# A minibinder for a Lacrimispora zinc-ribbon protein

The target is a zinc-ribbon domain-containing protein from Lacrimispora.

Target sequence: MYPEKAAEYSSNNEVTSDTILSTYSPLVEWDCLVCKMSCKGSVKDRVNEEIDCPYCNGREAIRGKTSFKALHSDLMKEWNLGNWLFIDPDDIIENYSDSVWWTCSECQNSYAMSPKKRLYYQKRKKEPCPYCKGLRRKMHHFL

Starting binder sequence: SVTKKELLDEIKEIYKPVEEKYPDHDQAKWLYERLMKYILKNPNDIVSPEKAEEMREKIEKFSEIMQIILAQEDARERRRRRRQ

Predicted complex (target, then binder):
């Protein structure tokens, strides 16, 4: 096993790093030296550089640090209460692409839009609410 | 212990007033359908105590959200009628 990869191999694994072949395919634990988060991945994929630390490469969110909530706390005032049933904004990545619900602070209507798309509108300083843009007539009520 | 059917029936009763009065409320329908699917994914008809506690917490929050939606839609309806 490569020295850098061996340093990230968790001591919690049953099989020690010095006995494992680079083609070992079962999932094992890794401890990232950069972000200190733990993740699972096969030795085969890790050695082949097919799987990096998912937190450092932005595929997973670090609560309180790299999550959508941590990076965009200003948008949480419009985060619809109903989202909390299934979606914690501190568990999703900045570019989360599935639709969530927003409550427009200007008109109080609720609308569906992904966090990724919501950030696109904010970055471009464009109106994200379809009701304020006049694209919808029926009001979706705020929670 | 509790069954999936008992939990699904409870969710249906909570949603019923919203369905009857405001059937086109997109968010309420979305939450209802997603919660029903969540319960149905459980592999056993009898739900383990740990899983049942998790499911009941979601059902309780769903109930709170449905009551808020009802209150908000009722208030909107009253304002609309006064403008007539």
């Amino acid at each position: 096993m490569y020295p850098e990869k061996a340093a990230e191999y968790s001591s919690n694994n049953e099989v020690t790093s010095d006995t494992i072949l680079s083609t070992y395919s079962p999932l094992v634990e890794w401890d990232c030296l950069v972000c200190k988060m733990s993740c699972k991945g096969s030795v085969k994929d890790r050695v082949n550089e097919e799987i990096d630390c998912p937190y450092c490469n932005g595929r997973e969110a670090i609560r309180g640090k790299t999550s959508f909530k941590a990076l965009h706390s200003d948008l949480m005032k419009e985060w619809n209460l109903g989202n909390w049933l299934f979606i914690d904004p501190d568990d999703i990545i900045e570019n989360y692409s599935d639709s969530v619900w927003w409550t427009c602070s200007e008109c109080q209507n609720s609308y569906a839009m992904s966090p990724k798309k919501r950030l696109y509108y904010q970055k471009r300083k464009k109106e994200p609410c379809p009701y304020c843009k006049g694209l919808r007539r029926k009001m979706h009520h705020f929670l | 212990s509790v069954t999936k059917k008992e939990l699904l029936d409870e969710i249906k009763e909570i949603y019923k007033p919203v369905e009857e009065k405001y059937p086109d409320h997109d968010q309420a329908k979305w939450l209802y359908e997603r919660l029903m699917k969540y319960i149905l994914k459980n592999p056993n008809d009898i739900v383990s105590p740990e899983k049942a506690e998790e499911m009941r917490e979601k059902i309780e929050k769903f109930s709170e959200i449905m009551q808020i939606i009802l209150a908000q839609e009722d208030a909107r309806e009253r304002r609309r009628r006064r403008r007539q």

All structures and binding outcomes here are computational predictions, and none has been measured.

## The Phe86 contact and helix 3

The first step makes R34V in the template, the best design so far, which for now is the starting binder. Arg34, on the binder's helix 2, rests against target Phe86. The change is predicted to hurt binding. The model cannot place the variant reliably, so its contacts are unknown, but valine may be too short to cover the ring as arginine's long stem does.

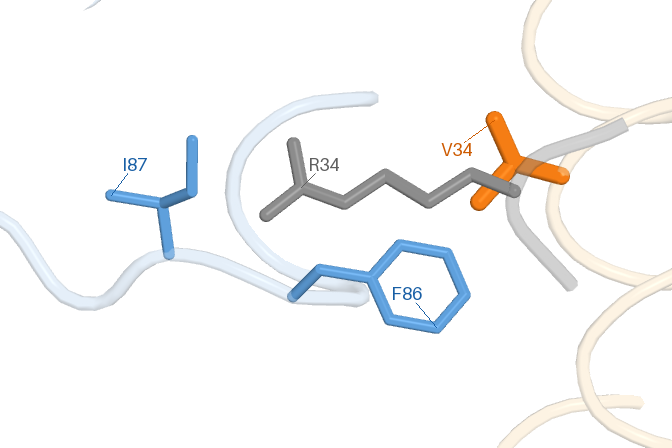
R34V beside target Phe86 and Ile87, with the old side chain in gray, the new one in orange and target residues in blue. Only one of the repeated predictions is pictured each time, with dashes for its possible hydrogen bonds; the text follows the consensus of the predictions, so the two can differ.

Q72E adds a negative charge on helix 3, where Gln72 has no lasting contact with the target. Its predicted effect on target engagement is negligible, and the template stays. The binder shifts its pose, but Glu72 finds no partner either.

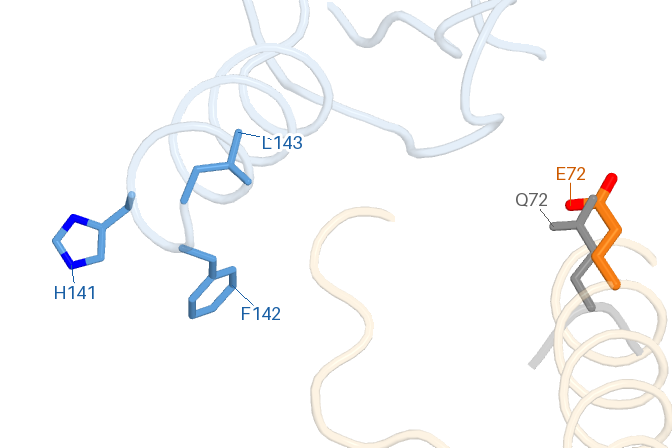
Q72E with target His141, Phe142 and Leu143.

Binder Lys58, also on helix 3, lies against target Leu85 and hydrogen bonds to its backbone. Consider K58Y, which is expected to worsen binding. No dependable pose emerges. A rigid ring probably cannot present a hydrogen bond donor where lysine's flexible chain does, and Lys58 stays.

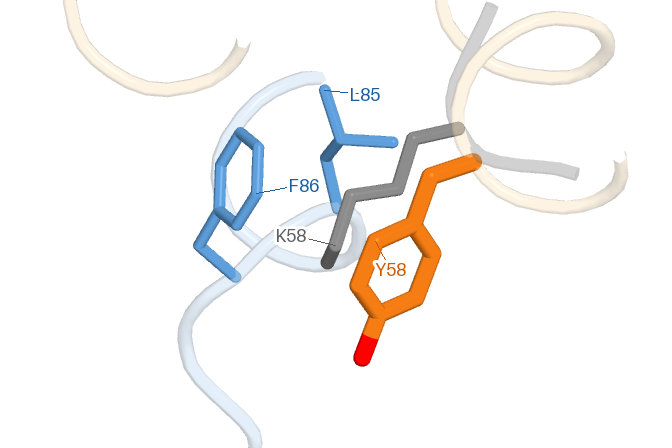
K58Y with target Leu85 and Phe86.

E73Q removes a charge from helix 3 at a residue with no stable target contact. When it is introduced, predicted binding holds steady. Gln73 is equally unengaged, which likely explains the indifference, and the change is not kept.

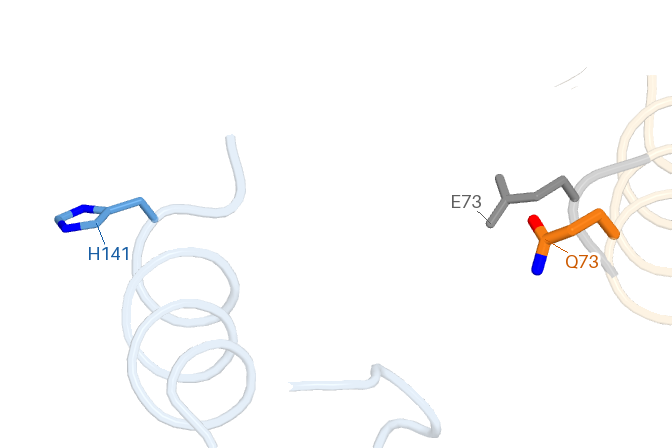
E73Q with target His141.

## Around Trp101, Gly82 and Phe86

Binder Asp26, on helix 2, only grazes target Trp101 and Arg136. If we introduce D26S, predicted binding stays about level. Serine still brushes Trp101 but no longer Arg136, suggesting that this glancing contact adds little. The template keeps Asp26.

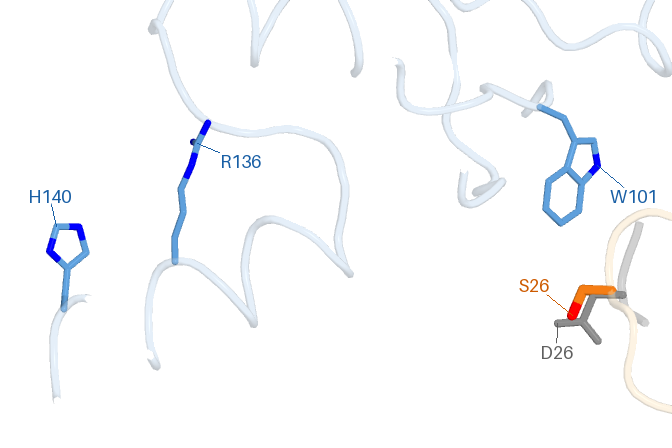
D26S with target Trp101, Arg136 and His140.

I65V removes a methyl group from helix 3, where Ile65 makes only faint contact with target Leu81 and Gly82. The change is predicted to help binding and enters the template. Val65 sits firmly against both residues, although binder Lys58 loses its packing against Leu85. Glycine has no side chain, so a smaller partner may let the helix settle closer to the target backbone.

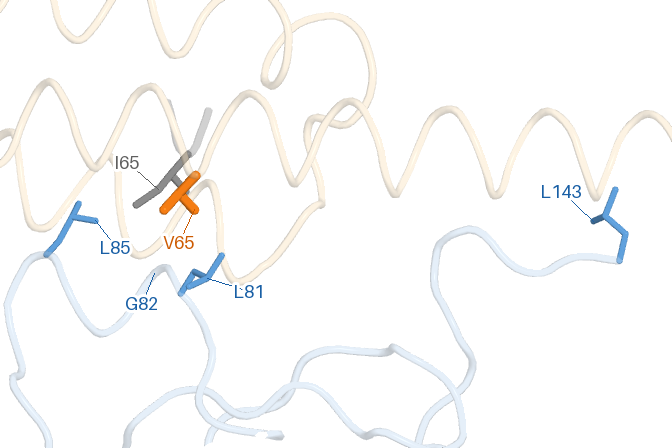
I65V with target Leu81, Gly82, Leu85 and Leu143.

Q27M replaces a helix 2 glutamine that hydrogen bonds to target Asn80 and leans on Trp101. Predicted target engagement falls below the template's, so the change is dropped. Met27 touches both residues without the hydrogen bond. Its flexible chain may fit too loosely to compensate, though the contacts do not settle the cause.

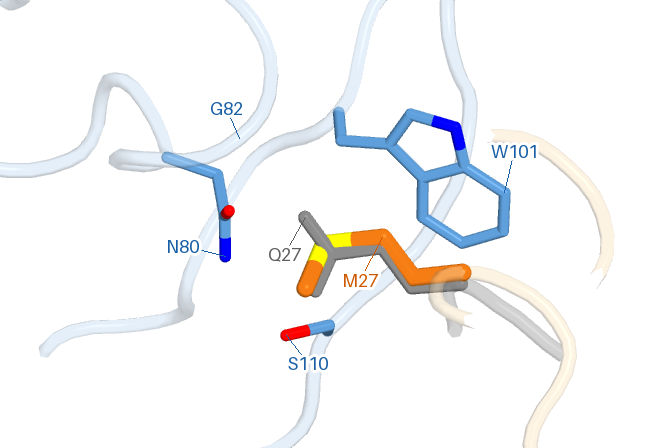
Q27M with target Asn80, Gly82, Trp101 and Ser110.

Binder Tyr38, on helix 2, meets target Phe86. Consider Y38F, which is expected to leave binding alone. Phe38 makes the same contact, so the hydroxyl seems dispensable. With no gain, the template retains tyrosine.

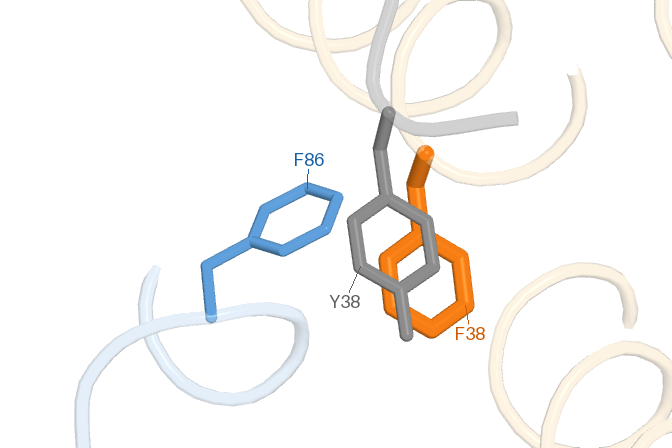
Y38F with target Phe86.

Q27N shortens the binder glutamine that bonds to target Asn80 and rests on Trp101. When it is introduced, predicted binding declines, and Gln27 stays. Asn27 preserves both interactions, and binder Asp26 now presses against Trp101, so the contacts do not explain the loss. The shorter chain may fill the site less well.

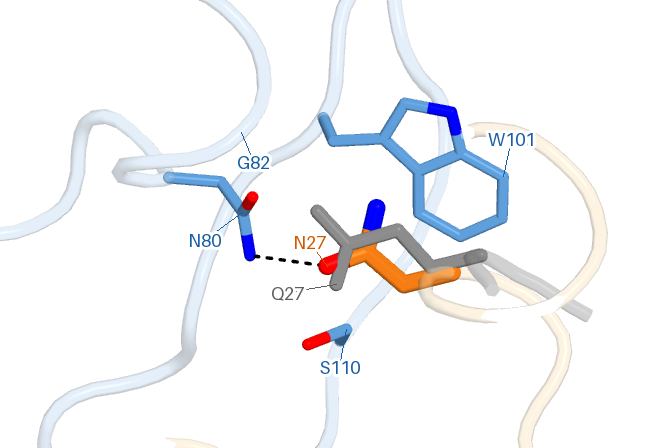
Q27N with target Asn80, Gly82, Trp101 and Ser110.

Asp24 sits in a binder loop without a persistent target contact. If we introduce D24E, the model shows essentially unchanged binding. The extra methylene brings no partner within steady reach, and the change is set aside.

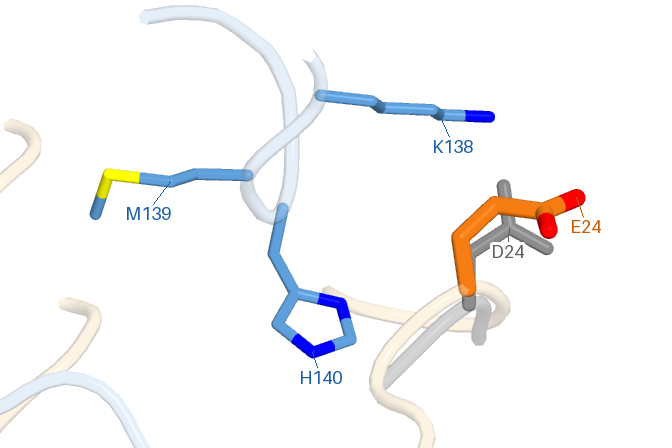
D24E with target Lys138, Met139 and His140.

## The Leu85 backbone and the Trp101 ring

K58A cuts back the binder lysine that hydrogen bonds to the backbone of target Leu85. The change is predicted to hurt binding severely and is discarded. The model finds no convincing placement for the binder. Alanine has neither the reach nor the donor group, which suggests that this bond helps hold helix 3 in position.

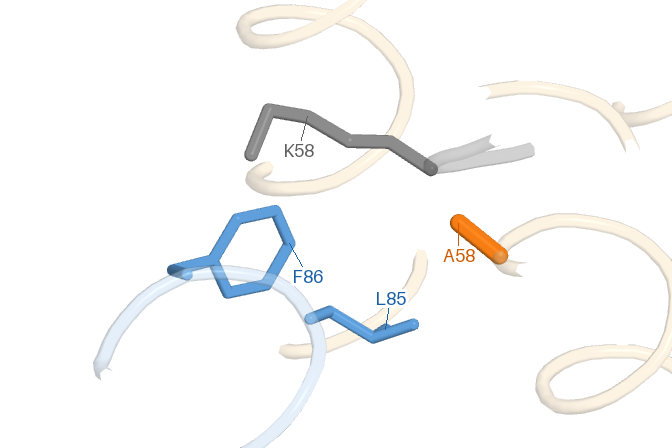
K58A with target Leu85 and Phe86.

Q27F puts an aromatic ring in place of the binder glutamine that bonds to target Asn80 and touches Trp101. Predicted engagement is reduced relative to the template, which stays as it is. The pose shifts, and Phe27 contacts target Gly82, Trp101, Phe142 and Leu143. Helix 2 gains contacts from Asp26 to Trp101, Trp30 to Ile87 and Leu31 to Leu85. On helix 3, however, Phe62 leaves Leu85, and Val65 leaves Leu81 and Gly82. The bulky ring appears to make room for itself at the expense of that helix.

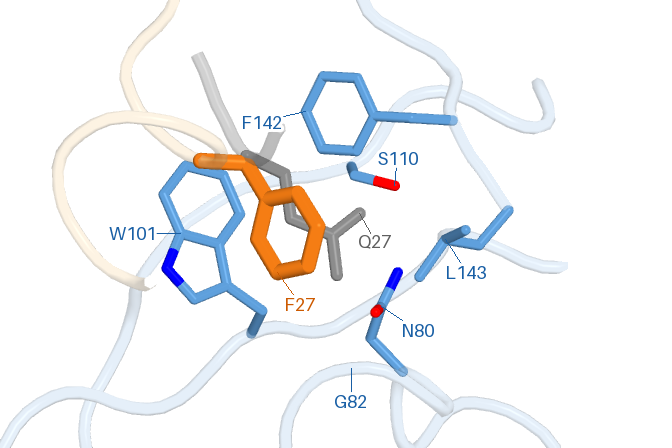
Q27F with target Asn80, Gly82, Trp101, Ser110, Phe142 and Leu143.

Binder Trp30, on helix 2, lies against target Trp101. Consider W30D, which is expected to improve binding and is carried forward. Asp30 still touches Trp101 and now hydrogen bonds to it, while binder Gln27 gains a hydrogen bond to target Ser110. Tryptophan's ring NH is a good donor for a carboxylate, so a small acceptor may suit this spot better than another large ring.

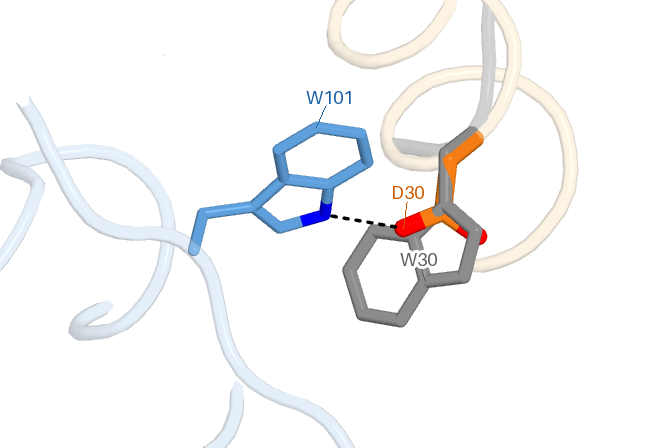
W30D with target Trp101.

## Leu81, Leu85 and their surroundings

E64Q neutralizes a helix 3 glutamate that rests against target Leu81 in the current template. When it is introduced, predicted binding hardly moves, and Glu64 stays. Gln64 has no consistent contact with the target, so the original one probably contributes little.

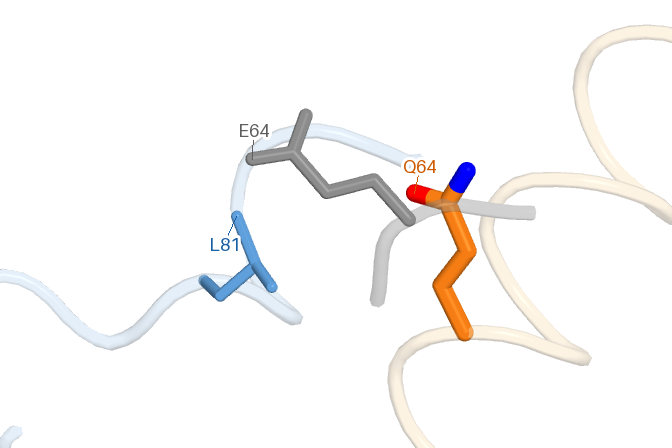
E64Q with target Leu81.

K58E reverses the charge of the binder residue that bonds to the backbone of target Leu85. If we introduce it, we see much looser predicted binding, and lysine is retained. Glu58 touches Leu85 but forms no hydrogen bond. Binder Leu31 picks up target Phe86, while Leu35 and Tyr38 lose it. A carboxylate cannot donate to a backbone carbonyl, the lysine's likely partner, and may repel it.

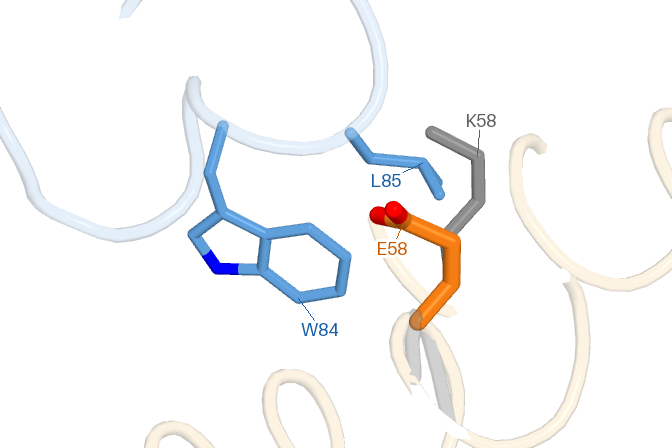
K58E with target Trp84 and Leu85, the old binder overlaid on the new pose.

Q27L replaces the binder glutamine that now bonds to target Asn80 and Ser110 and lies against Trp101. The change is predicted to help binding and joins the template. Leu27 nestles against the same residues without hydrogen bonds, while binder Tyr38 loses contact with Phe86. Compact, branched leucine may fill the site better than flexible methionine, short asparagine or bulky phenylalanine. Those were tried with Trp30 still present, however, so Asp30 may also influence the preference.

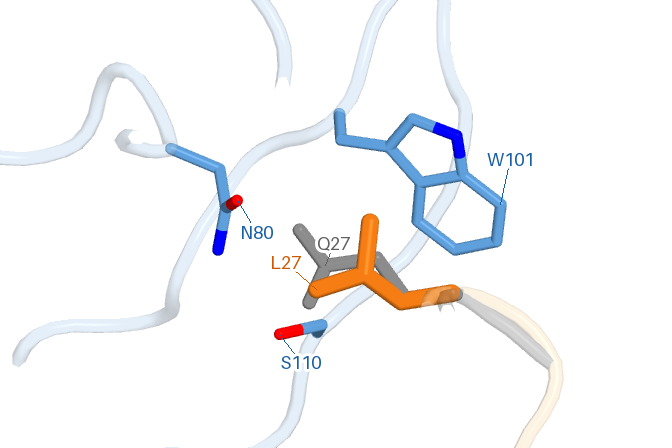
Q27L with target Asn80, Trp101 and Ser110, the old binder overlaid on the new pose.

K61L replaces a helix 3 lysine that lies across target Leu81 and Leu85. Predicted engagement improves, and this variant becomes the template. The pose shifts, with Leu61 touching Trp84 as well as both leucines, and binder Leu31 and Lys58 now nestling against Leu85. Binder Asp26 loses a salt bridge to target Arg136 and Leu35 loses Phe86, but binder Arg76 is no longer close to the like-charged target Lys138. A nonpolar side chain probably suits this oily patch better than a charged one, though the wider rearrangement may contribute.

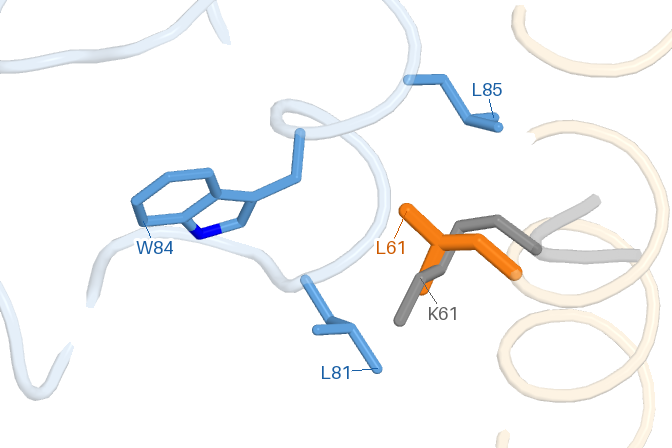
K61L with target Leu81, Trp84 and Leu85.

## Trp101 and helix 1

Binder Asp30 touches target Trp101 and hydrogen bonds to it. Consider D30V, which is expected to worsen binding greatly and is not adopted. The model gives no trustworthy pose. Valine is similar in size but cannot accept the hydrogen bond, and its branching is less favorable in a helix. Smallness alone therefore seems not to explain aspartate's advantage over tryptophan.

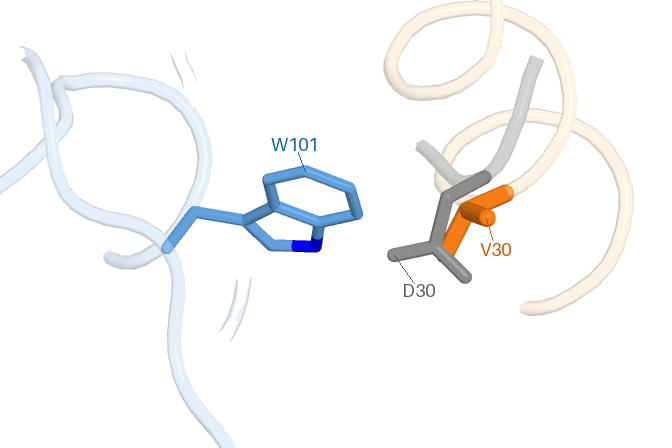
D30V with target Trp101.

I11L swaps isomers on the binder's helix 1, where Ile11 makes no regular target contact. When it is introduced, predicted binding stays about the same. Leu11 is also clear of the target, and the template keeps isoleucine.

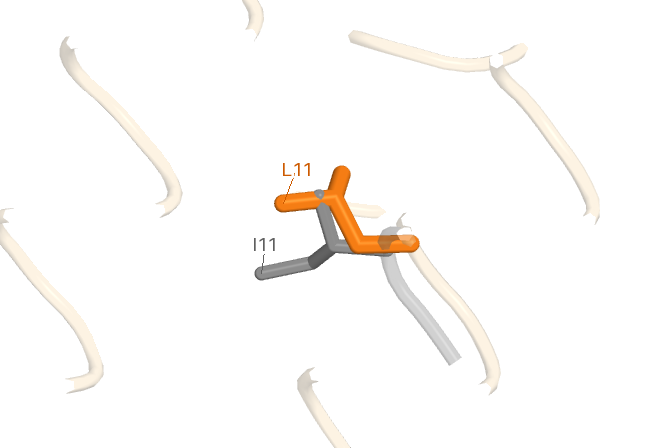
I11L, with no target residue near enough to be drawn.

## The resulting interface

The best design carries Q27L, W30D, K61L and I65V. It is predicted to bind far better than the starting binder, with a confidently modelled interface.

Final binder sequence: SVTKKELLDEIKEIYKPVEEKYPDHDLAKDLYERLMKYILKNPNDIVSPEKAEEMREKIELFSEVMQIILAQEDARERRRRRRQ

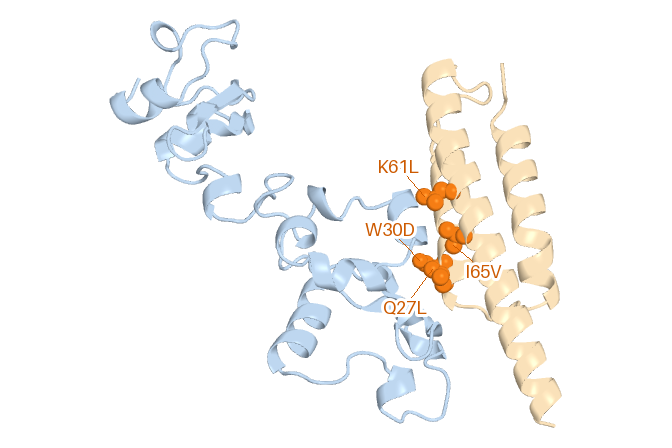
The whole final complex, with the target in pale blue, the binder in pale orange and side chains that differ from the start as orange spheres.

The predictions favor close nonpolar cover for the target's helical patch of Leu81, Gly82, Trp84 and Leu85. The binder supplies this with leucine at 61 and a small valine at 65, supported by Leu31 and Phe62. Position 58 favors a long, flexible donor for the Leu85 backbone, and tyrosine, alanine and glutamate are all predicted to bind worse than lysine. Beside target Phe86, the long arginine at 34 is preferred to valine, while tyrosine and phenylalanine are equivalent at 38.

At target Trp101, the predictions favor a small hydrogen bond acceptor, aspartate, at binder position 30, and strongly disfavor valine. Position 27 does best with leucine against target Asn80, Trp101 and Ser110. Methionine, asparagine and phenylalanine look like poor choices there, at least alongside Trp30, and extra bulk risks pulling helix 3 off its patch. The modest changes tried at binder positions 11, 24, 26, 64, 72 and 73 make little predicted difference.